Design review of a nanobody against the bacterial toxin RelE

Target, the addiction module toxin RelE: MRLRIKKSAKKELLSIDADDAFFAVIRVILALAEEPRPRGYDKVEGREGHFRVWAGRDYRVIYSIDTENREVIIEGVRKKDKKTYK

Starting nanobody (VHH): QVQLQESGGGLVQAGGSLRLSCTTSGFTFSLDVYSWFRQAPGEEREFVGEIDGFGGSTRYADSVKGRFTISRDNAKNTFYLQMNSLKTEDTAVYYCARRSVAGGGSTDPENYDPWGQGTQVTVSS

A model of the two together, with the target as the first chain:
Amino acid sequence: MRLRIKKSAKKELLSIDADDAFFAVIRVILALAEEPRPRGYDKVEGREGHFRVWAGRDYRVIYSIDTENREVIIEGVRKKDKKTYK
Amino acid sequence: QVQLQESGGGLVQAGGSLRLSCTTSGFTFSLDVYSWFRQAPGEEREFVGEIDGFGGSTRYADSVKGRFTISRDNAKNTFYLQMNSLKTEDTAVYYCARRSVAGGGSTDPENYDPWGQGTQVTVSS
Repeated sequence: MRLRIKKSAKKELLSIDADDAFFAVIRVILALAEEPRPRGYDKVEGREGHFRVWAGRDYRVIYSIDTENREVIIEGVRKKDKKTYK
Repeated sequence: QVQLQESGGGLVQAGGSLRLSCTTSGFTFSLDVYSWFRQAPGEEREFVGEIDGFGGSTRYADSVKGRFTISRDNAKNTFYLQMNSLKTEDTAVYYCARRSVAGGGSTDPENYDPWGQGTQVTVSS
């Protein structure tokens, strides 16, 4: 499938400081074009057609699938702070 | 037809060595993680080790560290499990399996697709 990235998600991606994290996220994005529903993906509650996967240790990639145009659209790249309780 | 196929299983004496192969088709190695699991009779499948298709880094279960080594040959679309210092408790059916890097880092068997059919390794005393 083709890849697209929303402007806001591209900004989030480019803001990743650590090179290894940045490239881990890039690699996951490329893998989604090949297999948009890999084992271990989550559906985003309340947003039909939206999914998320882990990327590296601390990041999530949020995306949607446009089946009509055969595209994967990267909606967000978010750091998940695992030490935050509550 | 996307497949993983194991080969190289057999009977070997304790203390001996054996090399298993897993031939892959239909995947981009650099976007995947390839793993070995094993299953003894009456038990659940147990993670043995894995190789990241990008860069070739490896990780092993504690029970096999220092004895087992995973490597790959990209030209042959094949990765290997070299088993040394084999023990009778290493007797099992060995499976190779694949997961996308987009599936996360969990070694739970449910995260893997596809699986090979398995190859028997029997370690005699």

The site centred on a RelE helix carrying Arg27, Val28, Leu30, Ala31 and Glu34, a hydrophobic patch flanked by charges, with Arg39 in a nearby loop. Every structure and outcome described here was computed, and none was measured. Residues are numbered sequentially along each chain, without an antibody numbering scheme.

In the starting nanobody's CDR1, Thr28 hydrogen-bonded to target Glu34, Ser30 made a backbone hydrogen bond to target Arg27, Leu31 rested on target Leu30 and Ala31, and Asp32 lay near the like charge of target Glu34. In CDR2, Asp52 formed a salt bridge with target Arg27, and Phe54 leaned against the same arginine. In CDR3, Val101 covered target Arg27 and Val28, and Ala102 touched target Leu32 and Pro38. Binder Arg98 and Asp113 formed salt bridges with target Glu35 and Arg39, respectively. This design was the first baseline, meaning the best design so far, on which each step was built and against which it was compared.

Step 1, Asp52Gln, was predicted to weaken binding. Glutamine can form hydrogen bonds, but it lacks the charge that had paired this CDR2 position with target Arg27. The variant could not be placed reliably on RelE, so loss of the salt bridge was a plausible explanation without a structure to confirm it. Asp52 stayed.

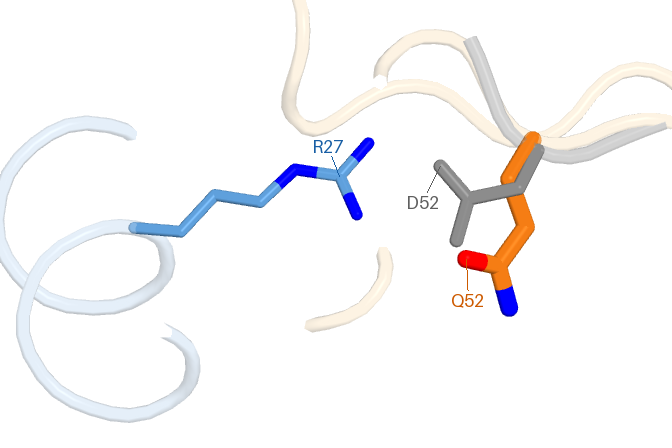
Asp52Gln laid onto the baseline pose beside target Arg27, with the old side chain in gray, the new one in orange and the target in blue. Each close-up shows one of several predicted models, with close polar atoms joined by dashes; the text counts only contacts that most of the models share.

Step 2, Ala102Leu + Tyr112Glu, was predicted to impair binding. In the baseline's CDR3, Ala102 had fitted against target Leu32 and Pro38, while Tyr112 only grazed target Arg39. No dependable pose emerged for the variant. Leucine may have been too bulky for the alanine's space, but the two mutations could not be judged separately, and neither was kept.

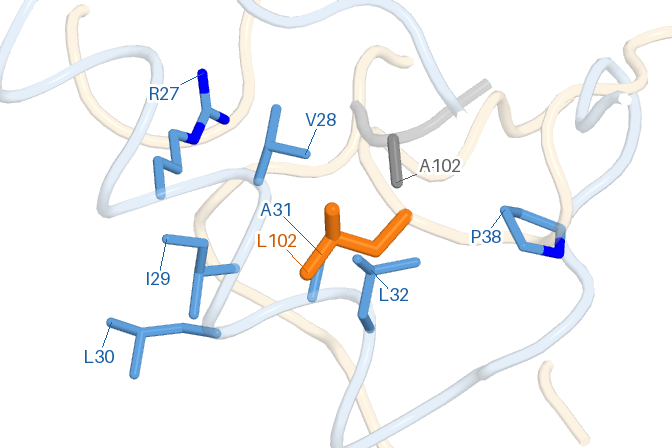
Ala102Leu laid onto the baseline pose, with target Arg27 through Leu32 and Pro38.

Step 3 combined Gly104Arg + Glu110Ser and was predicted to strengthen binding. Gly104 in CDR3 had made no consistent contact, whereas Arg104 formed a backbone-to-backbone hydrogen bond with target Arg39 and lay against target Gly40. Binder position 110 only brushed target Arg39 before and after. The new contacts suggested better anchoring to this target loop, although neither mutation was tried alone. Both entered the baseline.

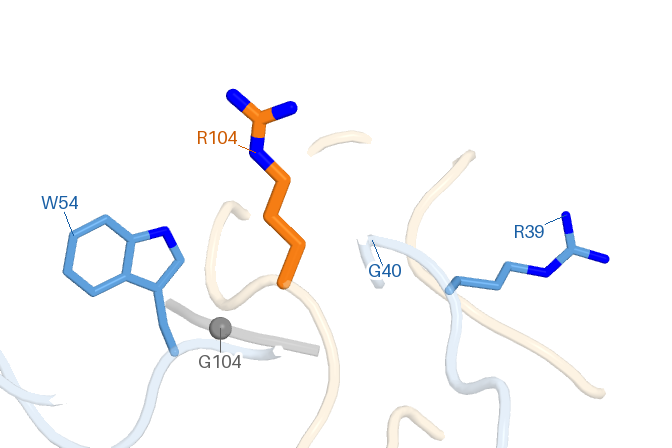
Gly104Arg with target Arg39, Gly40 and Trp54.

In step 4, Leu31Thr + Ala102Leu was predicted to weaken binding greatly. Threonine offered less hydrophobic surface where binder Leu31 had covered target Leu30 and Ala31, and leucine again added bulk where binder Ala102 had met target Leu32 and Pro38. Either could have disturbed the fit, and the modelled complex was too uncertain to tell. The baseline was unchanged.

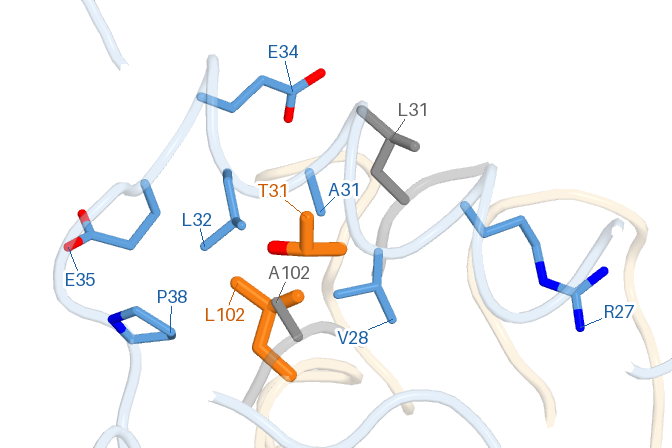
Leu31Thr + Ala102Leu among target Arg27, Val28, Ala31, Leu32, Glu34 and Pro38.

Step 5, Leu31Ile + Asp32Asn, was predicted to impair binding severely and was also dropped. Binder Leu31 had sat on target Leu30 and Ala31, while binder Asp32 made only marginal contact with target Arg27. The variant had no trustworthy pose. Isoleucine preserves hydrophobicity but branches closer to the backbone, so shape may have mattered at position 31, though the asparagine could also have contributed.

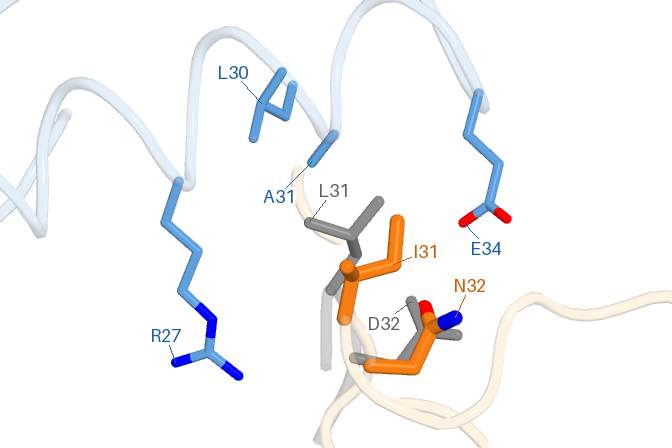
Leu31Ile + Asp32Asn laid onto the baseline pose, with target Arg27, Leu30, Ala31 and Glu34.

Step 6, the single mutation Asp32Tyr, was predicted to improve binding. Where the aspartate had scarcely reached target Arg27, the tyrosine made a backbone hydrogen bond to it, covered target Ala31 and hydrogen-bonded to target Glu34. A neutral ring with a hydroxyl probably suited this partly hydrophobic, partly acidic surface better than a carboxylate did.

The rest of the interface shifted too. Binder Leu31 gained a backbone hydrogen bond to target Arg27, and binder Ala102 moved from target Leu32 to Val28 and Val53. Target Arg39 lost its backbone bond with binder Arg104 and its salt bridge with binder Asp113. Tyr32 was carried forward.

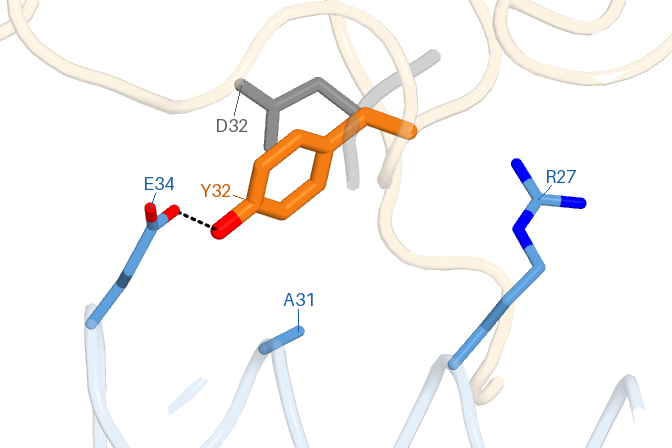
Asp32Tyr with target Arg27, Ala31 and Glu34.

Step 7 introduced Thr28Ser + Ala102Trp, which was predicted to weaken binding sharply. Binder Thr28 had held target Glu34 through backbone and side-chain hydrogen bonds, and binder Ala102 had nestled against target Val28 and Val53. Serine retains a hydroxyl while tryptophan adds a great deal of volume, making crowding at 102 the likelier cause. With paired mutations and no reliable pose, that remained an inference. Neither was retained.

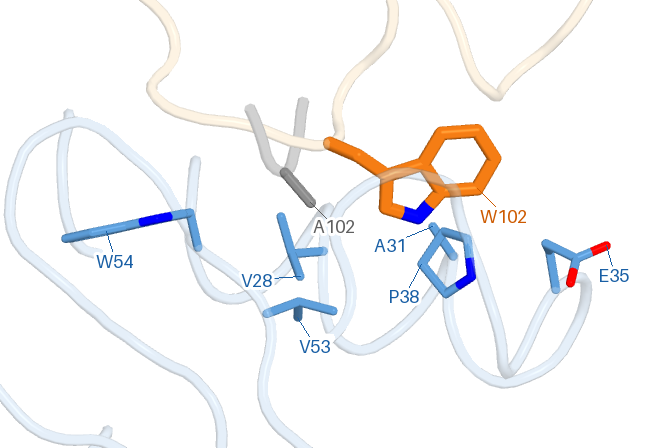
Ala102Trp with target Val28, Ala31, Glu35, Pro38, Val53 and Trp54.

In step 8, Asp52Glu + Ala102Gly was predicted to strengthen binding. Glu52 preserved the salt bridge to target Arg27 with a longer side chain. Gly102 gave up the alanine's packing and only skimmed target Val28, Trp54, Ala55 and Gly56, but its neighbour Val101 gained contact with target Ala24 and a backbone-to-backbone hydrogen bond with target Gly56. Binder Ser30, Leu31 and Tyr32 lost their backbone bonds to target Arg27, while Leu31 now lay against that residue.

Glycine may have let CDR3 settle beside the end of the target's strand, although the longer acid could also have helped. Both mutations joined the baseline.

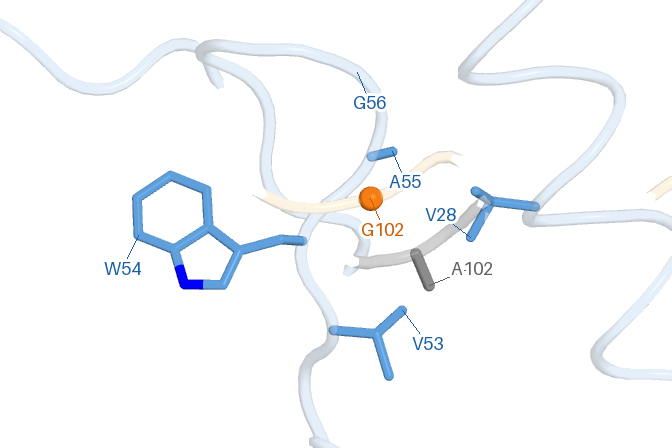
Ala102Gly with target Val28 and Val53 through Gly56.

Step 9, Leu31Lys + Val101Ile, was predicted to impair binding by a wide margin. Lysine put a charge where binder Leu31 had contacted target Arg27, Leu30 and Ala31, a surface that was hydrophobic and already positive. Isoleucine enlarged binder Val101, which had fitted against target Ala24 and Arg27 while bonding to the target's Gly56 backbone. Both were plausible liabilities, but no credible complex was available to inspect, and the baseline stood.

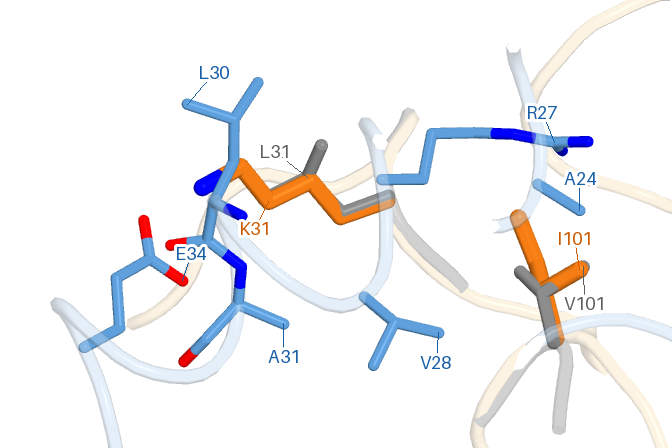
Leu31Lys + Val101Ile laid onto the baseline pose, with target Ala24, Arg27, Val28, Leu30, Ala31 and Glu34.

Gly102Lys, in step 10, was predicted to weaken binding greatly. The glycine's light contact with target Val28 and Trp54 through Gly56 gave way to an uncertain pose. Because this mutation came alone, it showed that a position with little direct contact could still be sensitive. The loop probably needed glycine's small size or backbone freedom, and Gly102 was kept.

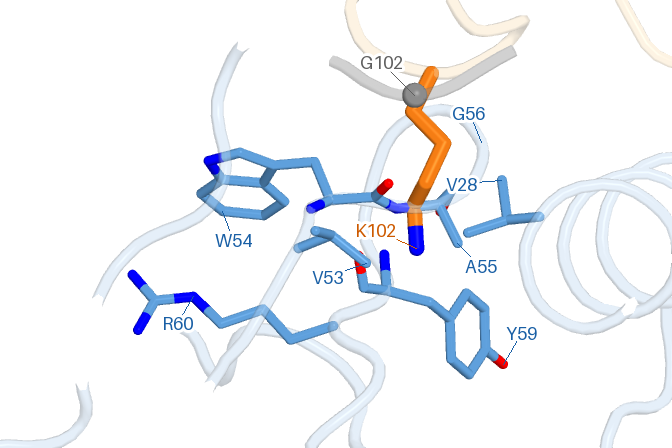
Gly102Lys laid onto the baseline pose, with target Val28, Val53 through Gly56, Tyr59 and Arg60.

Step 11, Asn111Tyr, was predicted to leave binding about the same. Both side chains at this CDR3 position only brushed target Arg39, consistent with a place at the rim of the interface. Binder Tyr32 regained a hydrogen bond to target Glu34 that the baseline had by then lost, without an evident overall benefit. The mutation was not carried forward.

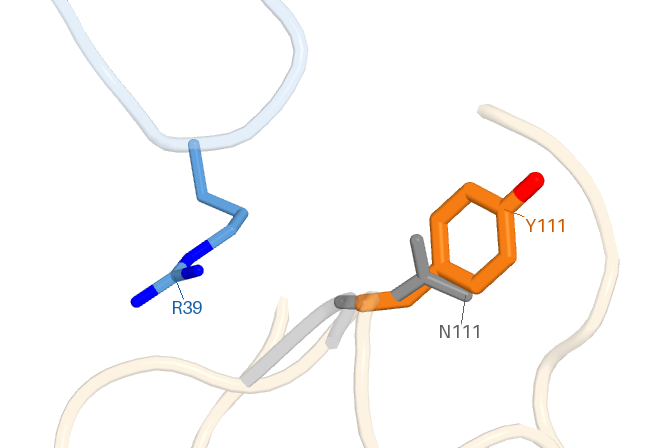
Asn111Tyr with target Arg39.

Step 12 paired Leu31Val + Gly103His and was predicted to impair binding heavily. Valine shortened the side chain that had reached target Arg27, Leu30 and Ala31. Histidine replaced a CDR3 glycine whose backbone had hydrogen-bonded to that of target Gly56. The variant found no convincing position on RelE, which could have reflected poorer helix packing, a distorted loop or both. It was set aside.

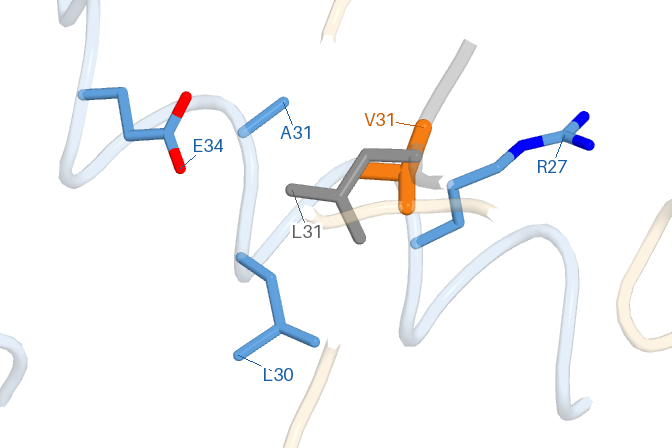
Leu31Val with target Arg27, Leu30, Ala31 and Glu34.

In step 13, Gly102Asp + Arg104Phe was predicted to weaken binding severely. Asp102 replaced the glycine's faint contacts with a backbone-to-backbone hydrogen bond to target Arg57. Binder Arg104 had by now been lying near the like charge of target Lys80, and Phe104 instead rested on target Trp54. These changes looked favourable and did not explain the result. However, binder Gly103 lost its backbone bond to target Gly56, suggesting that the loop's alignment mattered more than the added contacts. Neither mutation was kept.

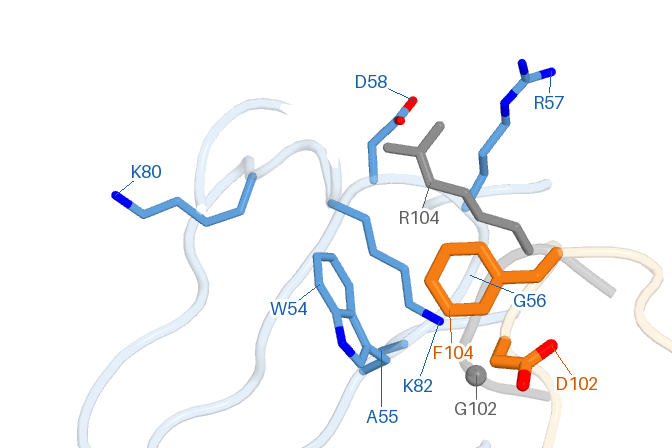
Gly102Asp + Arg104Phe with target Trp54 through Asp58, Lys80 and Lys82.

Step 14, Leu31Val + Arg104Gly, was predicted to impair binding greatly. Removing the arginine might have eased repulsion from target Lys80, but it also made CDR3 more flexible, and valine again offered less reach toward target Arg27, Leu30 and Ala31. The pose was unreliable. Sharing Leu31Val with step 12 cast suspicion on that mutation without isolating it, and the baseline remained.

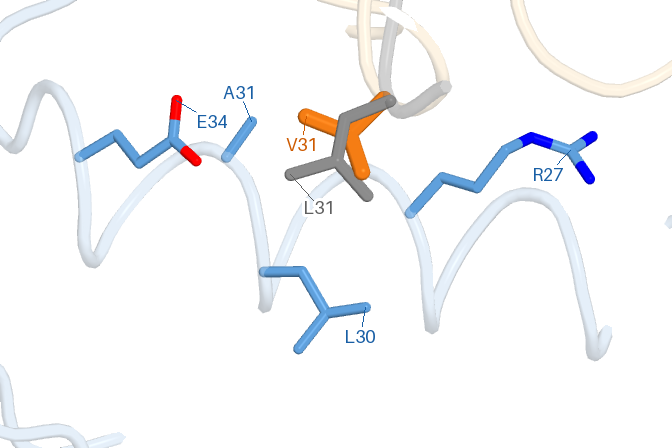
Leu31Val beside target Arg27, Leu30, Ala31 and Glu34.

Step 15, the reversion Tyr32Asp, was predicted to weaken binding by a large margin. It removed the ring that had covered target Ala31 and returned an acid to the neighbourhood of target Glu34, and the nanobody could no longer be placed with confidence. Together with step 6, this favored tyrosine over aspartate in two different backgrounds, probably through both packing and charge. Tyr32 stayed.

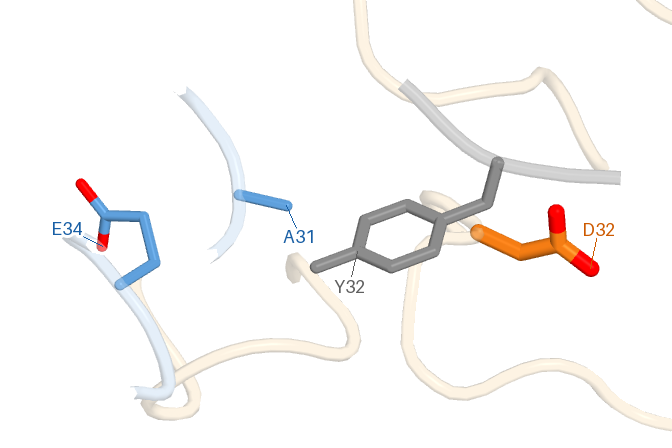
Tyr32Asp with target Ala31 and Glu34.

Step 16, Gly102Phe, was predicted to impair binding sharply and was not adopted. An aromatic ring replaced the glycine that had skirted target Val28 and Trp54 through Gly56, and no well-defined complex resulted. Since hydrophobic phenylalanine fared like charged lysine, size or backbone geometry was a likelier cause than polarity.

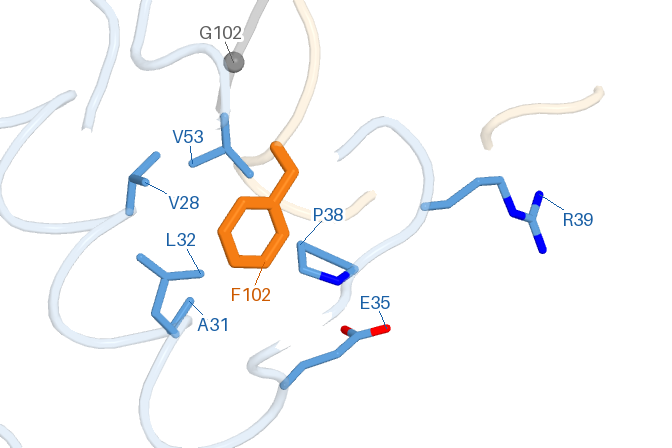
Gly102Phe with target Val28, Ala31, Leu32, Glu35, Pro38, Arg39 and Val53.

The best design overall was the baseline from step 8, carrying Asp32Tyr + Asp52Glu + Ala102Gly + Gly104Arg + Glu110Ser. Together these were predicted to strengthen binding greatly over the start, and the modelled interface was moderately confident.

Final nanobody: QVQLQESGGGLVQAGGSLRLSCTTSGFTFSLYVYSWFRQAPGEEREFVGEIEGFGGSTRYADSVKGRFTISRDNAKNTFYLQMNSLKTEDTAVYYCARRSVGGRGSTDPSNYDPWGQGTQVTVSS

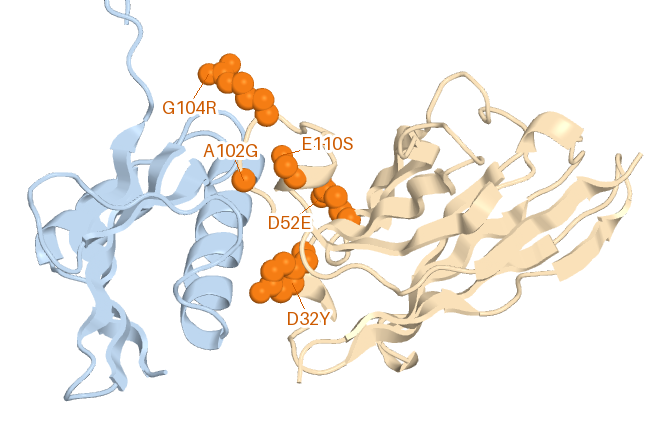
The final complex, with RelE in pale blue, the nanobody in pale orange and the side chains that differ from the start as orange spheres.

On the RelE helix, the predictions favored a binder with tyrosine at 32 over target Ala31, leucine at 31 across target Arg27, Leu30 and Ala31, and an acid at 52 paired with target Arg27. Binder Phe54 against that arginine and Thr28 bonded to target Glu34 completed this face. Every variant that replaced Leu31 was predicted to bind far more weakly, although each carried a second mutation.

In CDR3, the predictions favored a compact Val101, Gly102 and Gly103 segment, with the valine on target Ala24 and Arg27 and the backbone bonded to target Gly56. Binder Asp113 again formed a salt bridge with target Arg39 in the final model. Binder position 111 tolerated tyrosine, while the separate merits of Arg104 and Ser110 remained unresolved. The clearest things to avoid in the binder were a large side chain at 102, aspartate at 32 and loss of the negative charge at 52.